Q: What are the starting sequences?

A: The target is a DUF3227 domain-containing protein from the TACK group: MNEMLDAVDRIVLEAIDEALSILGDKGRESIYYFIEREYLIEKEDIPSNLKKFSDCLHLIFGIGSNVIERHIINTLKKKANVEVKLDDDLDFVESMEIVKGIIRKKVSMT

The binder is a nanobody, numbered sequentially rather than by an antibody scheme: EVQLVESGGGLVQAGGSLRLSCVASGISISDYLLAWYRQPPGNERDWVATIARLMTFYADSVKGRFTVSRDNAKNTLYLQMNSLEPEDTATYYCWDLNSDIWGQGTLVTVSS

Co-folded model of the target and the binder:
């Protein structure tokens, strides 16, 4: 199903790409390689495997994963023009699923 | 309160080596995402390297010449710079991405 990413998953993946670029292009690709090798998740499947992706970020970054995850969420909100206040208590997966849900509704209203 | 203090800058000949230090307080560097940036005279800050728990990331321009490391006991981040070039001349800054706190910077001048 790699060829048939839905529009929401494509936007999510673009946001992850953009957010991780703060580590340089090669650094970002190293993260994708690490996830594929250690968690058996292809880059294109990250949007459907957000819990494992978060676990992988925590392994790589430790407590710094919170900064990376927040940056991903904010990048997604900006790219999709989503304005929502997310509770600071929400974990990464909960936050991303809320934003994805809003994006899905916006797309279906056209 | 998070503080970062860089040191170890100076004048060095091309081809030489220099080690920069960034002493942190208010955080434990073992768990935090820390970066080195540099600002060449009259230019914007450029990313140099980032250290995370399991991985270290380098800009293409410094890969193979610069190495980031840390000493948890001294709560200190290091940047070992080898094979220095005049283009490496800049003020070098340590940055804590978690708190968005920067150090004051340390000047490195590489003469030809």
């Amino acid at each position: 199903m790699n060829e048939m990413l839905d529009a929401v998953d494509r936007i999510v993946l673009e946001a992850i790409d953009e957010a991780l670029s703060i580590l340089g292009d090669k650094g970002r690709e190293s993260i994708y390689y690490f996830i594929e090798r250690e968690y058996l998740i292809e880059k294109e499947d990250i949007p459907s495997n957000l819990k494992k992706f978060s676990d992988c970020l925590h392994l790589i970054f430790g407590i710094g994963s919170n900064v990376i995850e927040r940056h991903i969420i904010n990048t997604l909100k900006k790219k999709a023009n989503v304005e929502v206040k997310l509770d600071d208590d929400l974990d990464f997966v909960e936050s991303m699923e809320i934003v994805k849900g809003i994006i899905r509704k916006k797309v279906s209203m056209t | 309160e998070v503080q970062l203090v860089e040191s170890g800058g100076g004048l060095v000949q091309a081809g030489g080596s220099l080690r920069l230090s960034c002493v942190a307080s208010g955080i434990s560097i073992s768990d935090y995402l820390l970066a080195w940036y540099r600002q060449p005279p009259g230019n914007e800050r450029d990313w140099v390297a980032t250290i995370a728990r399991l991985m270290t990331f380098y800009a293409d321009s410094v890969k193979g010449r610069f190495t980031v490391s840390r000493d948890n006991a001294k709560n200190t981040l290091y940047l070992q710079m080898n094979s220095l070039e005049p283009e490496d001349t800049a003020t070098y800054y340590c940055w804590d991405l978690n708190s968005d706190i920067w150090g004051q910077g340390t000047l490195v001048t590489v003469s030809s």

Q: What is the site like?

A: It is mostly helical and hydrophobic, spanning target residues Ile22 to Ile31 and His58 to Arg70. All structures and binding outcomes here are computed predictions, not measurements.

Q: In the first trial, is binding better after L54R with F57T?

A: No, it is predicted to be far worse. Binder Leu54 starts against target Leu59 and Ile60, and binder Phe57 against target Leu23, Gly27, Ile31 and Phe61. The variant has no reliable placement. Both swaps put polar groups on a greasy surface, and this trial cannot separate them.

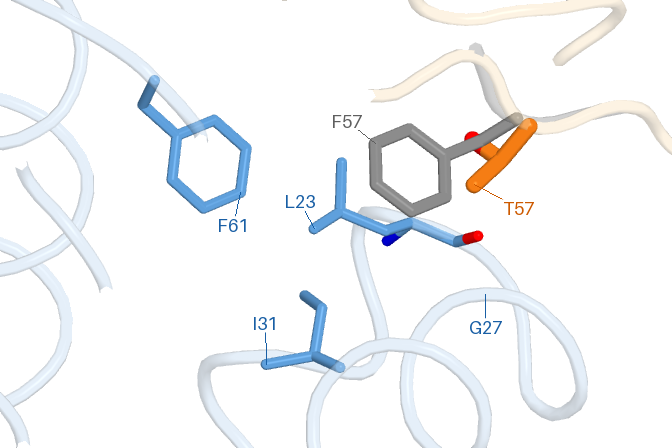
F57T, overlaid on the earlier pose, near target Leu23, Gly27, Ile31 and Phe61, with the old side chain gray, the new orange and the target blue. Dashes in these pictures mark polar contacts in a single prediction; the text follows the consensus of the predictions, so the two can differ.

Q: Does L33Q strengthen binding?

A: No, predicted binding gets much weaker. Leu33, in the binder's CDR1, rests on target Phe61, Gly64 and Ile68. With glutamine the pose is uncertain, perhaps because its amide finds few hydrogen-bond partners there.

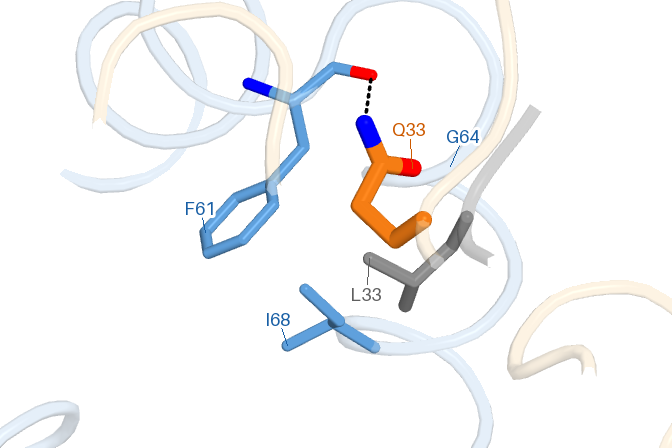
L33Q beside target Phe61, Gly64 and Ile68.

Q: Would R53F make the binder better?

A: Probably not; it looks far worse in the prediction. Arg53, in the binder's CDR2, hydrogen-bonds to the backbone of target His58 and Leu59, and its own backbone pairs with target Ile60. A phenyl ring cannot make those side-chain bonds, which may be why no dependable pose emerges.

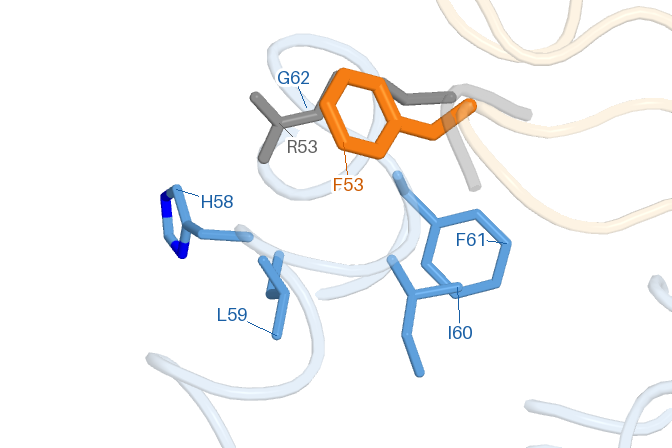
R53F beside target His58 through Gly62.

Q: After D31K, does binding go down?

A: Yes, predicted binding drops sharply. Asp31, in the binder's CDR1, touches target Ile63, while the lysine variant has no clear position. The swap adds length and reverses charge, but that contact doesn't explain the loss.

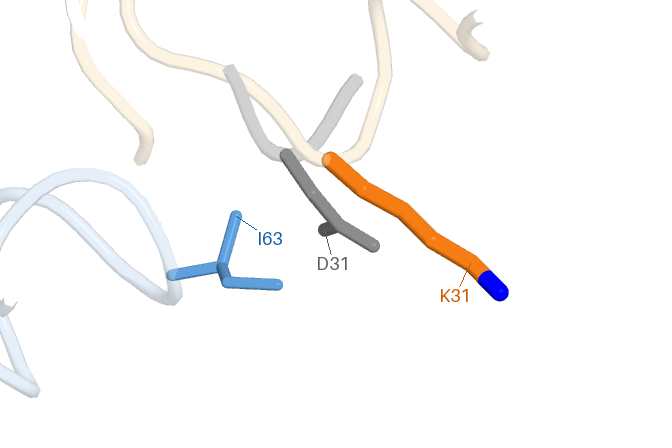
D31K beside target Ile63.

Q: Is it true that L54R alone binds more poorly than the current lead, still the starting design?

A: Yes, it is predicted to be worse, and its pose is doubtful. Arginine's charge probably suits target Leu59 and Ile60 less than leucine does. The drop is smaller than in the first trial, suggesting that F57T adds a cost of its own.

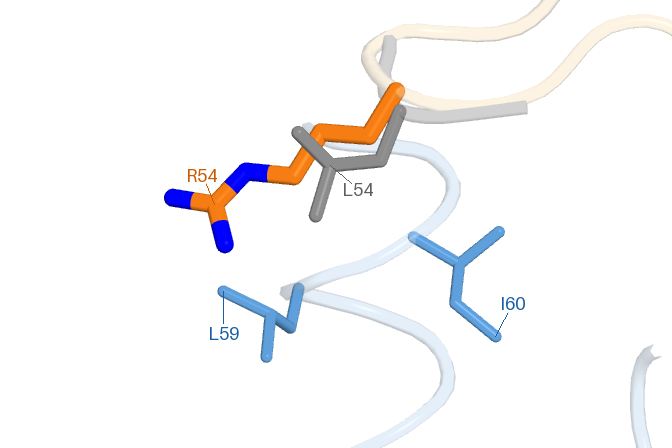
L54R, overlaid on the earlier pose, near target Leu59 and Ile60.

Q: Is binding better after Y32K?

A: Better, yes, by prediction, so this becomes the current lead. At this binder CDR1 position, tyrosine and lysine both lean on target Ile63. Lysine's carbon stem can cover a hydrophobic neighbor while its tip stays in water, but the unchanged contact leaves the gain unexplained.

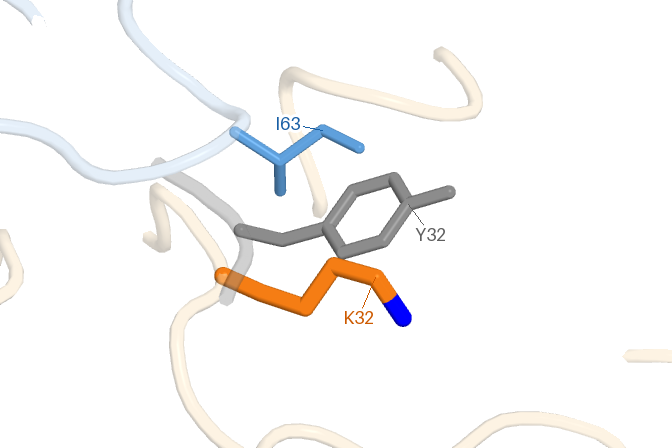
Y32K beside target Ile63.

Q: Does adding A52G and L97G strengthen binding?

A: Yes, predicted binding strengthens greatly, and both swaps join Y32K in the current lead. Binder Ala52 presses on target Phe61, whereas Gly52 only grazes Ile60 and Phe61. In CDR3, Leu97 brushes target Val67, and Gly97 brushes Val67 and Arg70. Binder Met55 also trades target Phe34 for Ser30. Less bulk may let the loops settle better, though neither swap can be credited alone.

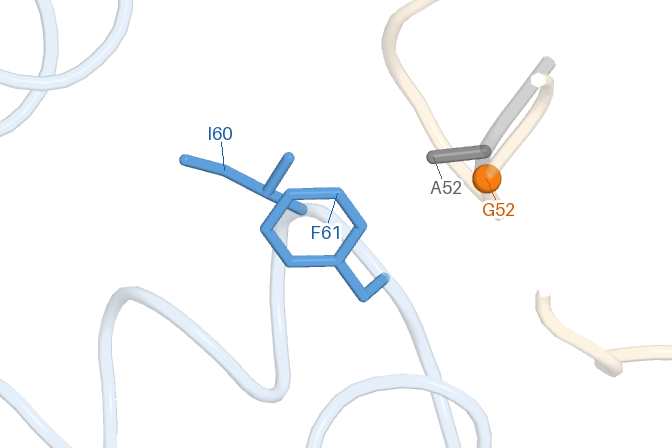
A52G beside target Ile60 and Phe61.

Q: Would D31F make the binder better?

A: Probably not; the modelled result is far worse, with no trustworthy pose. In the current lead, Asp31 touches target Gly62 and Ile63, pairs backbones with Ile63 and Gly64, and makes another hydrogen bond to Ile63's backbone. Phenylalanine, like lysine, may be too large for this snug polar arrangement.

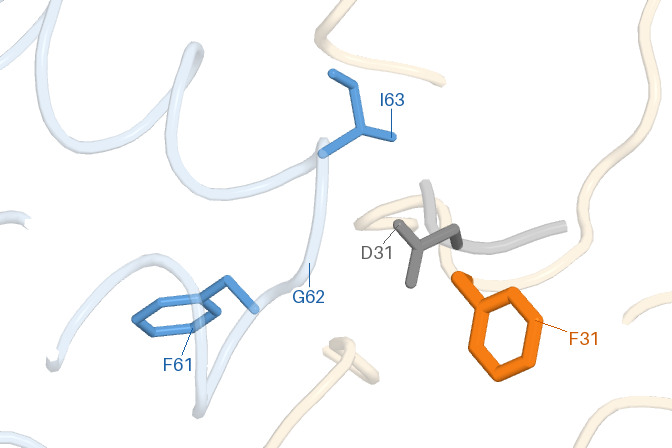
D31F, overlaid on the earlier pose, near target Phe61, Gly62 and Ile63.

Q: After T50V, does binding go down?

A: Yes, steeply, according to the prediction. Thr50, in the binder's CDR2, lies against target Leu23, and the valine variant cannot be placed with confidence. Valine is similar in shape and should suit a leucine neighbor, so the contact offers no explanation. The lost hydroxyl might support the binder's own structure.

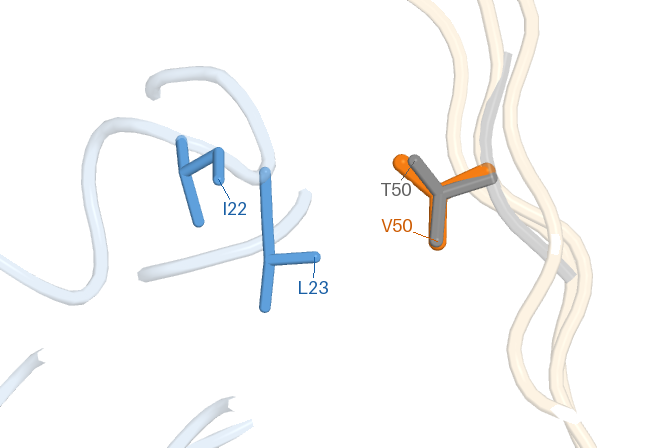
T50V beside target Ile22 and Leu23.

Q: Does G52D with L54K bind more poorly than the current lead?

A: Yes, far more poorly in the prediction, and the pose is unresolved. Binder Gly52 and Leu54 face target Leu59, Ile60 and Phe61 between them. Either new charge could be costly against that hydrophobic stretch.

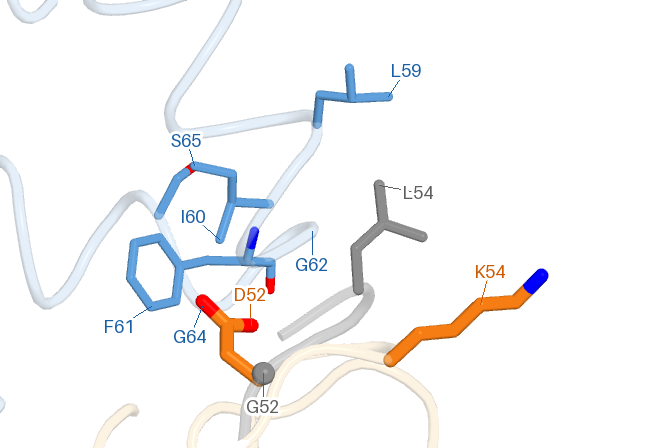
G52D and L54K, overlaid on the earlier pose, near target Leu59, Ile60 and Phe61.

Q: Is binding better after R53T with L54V?

A: No, it is computed to be much worse, without a settled pose. In the current lead, Arg53 lies on target Phe61 and Gly62, and both swapped positions pair backbones with target Ile60. Shorter side chains that branch near the backbone might cover less surface or disturb that pairing.

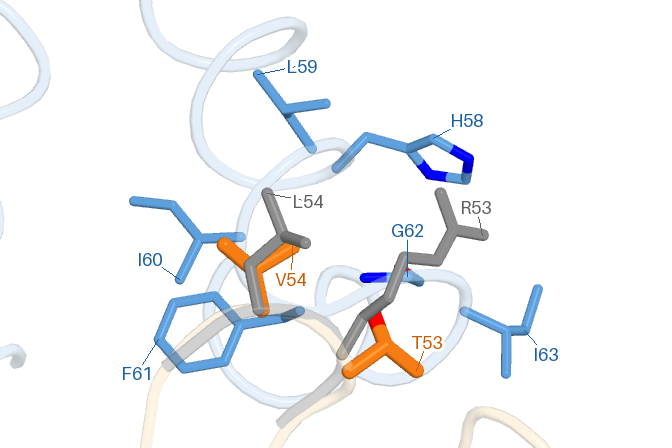
R53T and L54V, overlaid on the earlier pose, near target His58 through Ile63.

Q: Does D31E with F57L strengthen binding?

A: No, predicted binding is far weaker, and the docking is uncertain. Glutamate keeps the charge but may overreach at target Ile63. Leucine stays hydrophobic but lacks the broad ring spanning target Leu23, Gly27, Ile31 and Phe61. Either could be responsible.

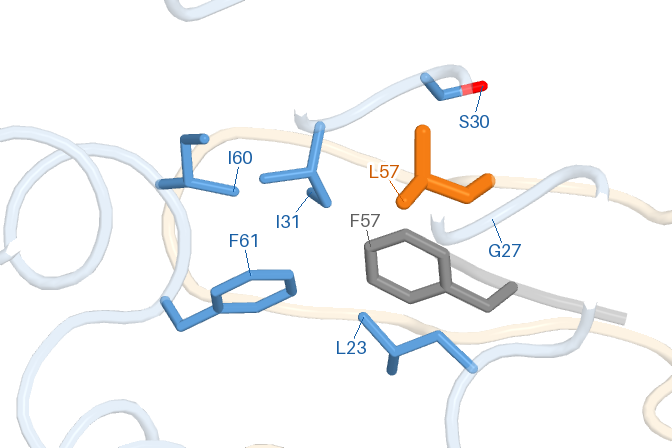
F57L beside target Leu23, Gly27, Ile31 and Phe61.

Q: Would L33F with G52N make the binder better?

A: Probably not; the prediction is far worse and yields no firm pose. In the current lead, Leu33 fits against target Phe61, Gly64, Val67 and Ile68, with binder Gly52 also close to Phe61. Enlarging both may crowd that area.

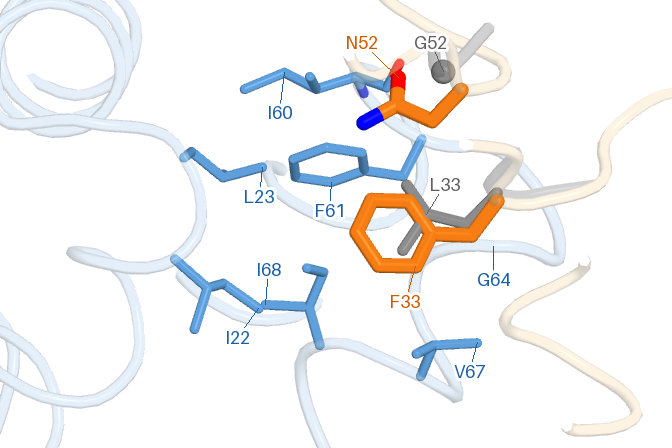
L33F and G52N, overlaid on the earlier pose, near target Phe61, Gly64, Val67 and Ile68.

Q: After L54Y with F57Y, does binding go down?

A: Yes, it is expected to fall a long way, with no convincing placement. Binder position 54 brings a larger ring to target Leu59 and Ile60, and position 57 adds a hydroxyl near target Leu23 and Ile31. Either bulk or buried polarity could matter.

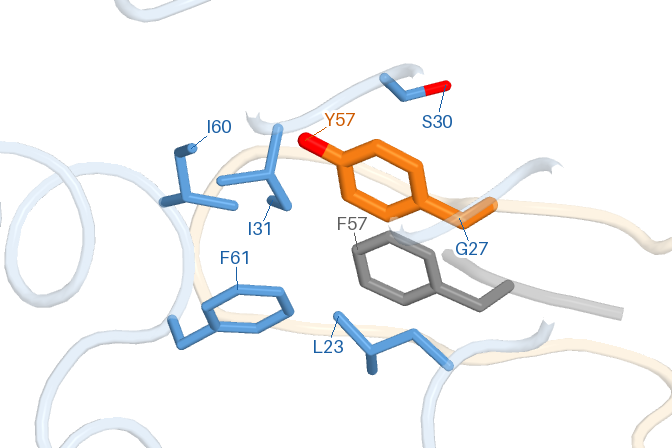
F57Y beside target Leu23, Gly27, Ile31 and Phe61.

Q: Is L33M with R53S a poorer binder than the current lead?

A: Yes, much poorer by prediction, and its position is unclear. Methionine replaces the branched leucine near target Ile68 with a more flexible chain, while serine has little reach across target Phe61 and Gly62. Their separate effects are unknown.

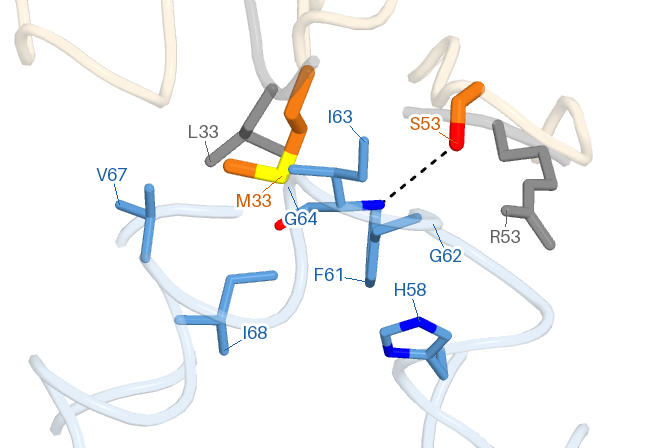
L33M and R53S near target Phe61, Gly62, Val67 and Ile68.

Q: Is binding better after L54F with N98Y?

A: No, predicted binding is far worse, with no secure pose. Asn98, in the binder's CDR3, touches target Val67 and hydrogen-bonds to Ile63's backbone. Tyrosine is unlikely to keep that geometry, and phenylalanine may crowd target Leu59 and Ile60.

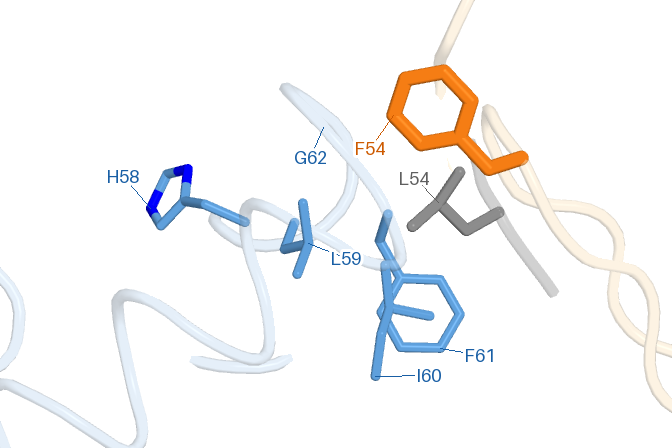
L54F beside target His58 through Gly62.

Q: Which design is best overall?

A: The one carrying Y32K, A52G and L97G, which has a confidently modelled interface and is predicted to bind far better than the start: EVQLVESGGGLVQAGGSLRLSCVASGISISDKLLAWYRQPPGNERDWVATIGRLMTFYADSVKGRFTVSRDNAKNTLYLQMNSLEPEDTATYYCWDGNSDIWGQGTLVTVSS

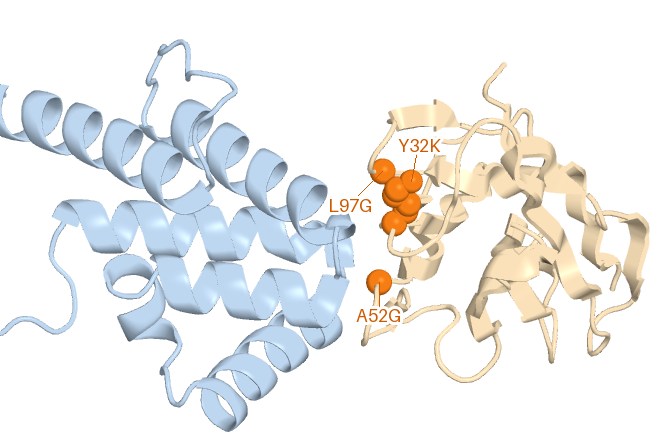
The final complex, with the target pale blue, the binder pale orange and the changed side chains as orange spheres.

Q: What does this target want from a binder?

A: The predictions favor closely fitted hydrophobic side chains: binder Leu33 against target Phe61 and Ile68, Leu54 against Leu59 and Ile60, and Phe57 across Leu23, Gly27 and Ile31. Binder Thr50 and framework Trp47 also cover target Leu23, and Met55 meets target Ser30 and Ile60.

They also favor hydrogen bonds to the target's backbone, from binder Arg53 and Leu54 to Ile60, and from short, polar Asp31 and Asn98 around Ile63. Lysine is preferred to tyrosine at binder position 32, and glycines at 52 and 97 help as a pair.

They disfavor polar or charged groups on the hydrophobic patch, larger side chains at binder position 31, and replacing Arg53. Even conservative swaps such as T50V fare badly, although evidence for binder positions 52, 57, 97 and 98 comes only from paired swaps.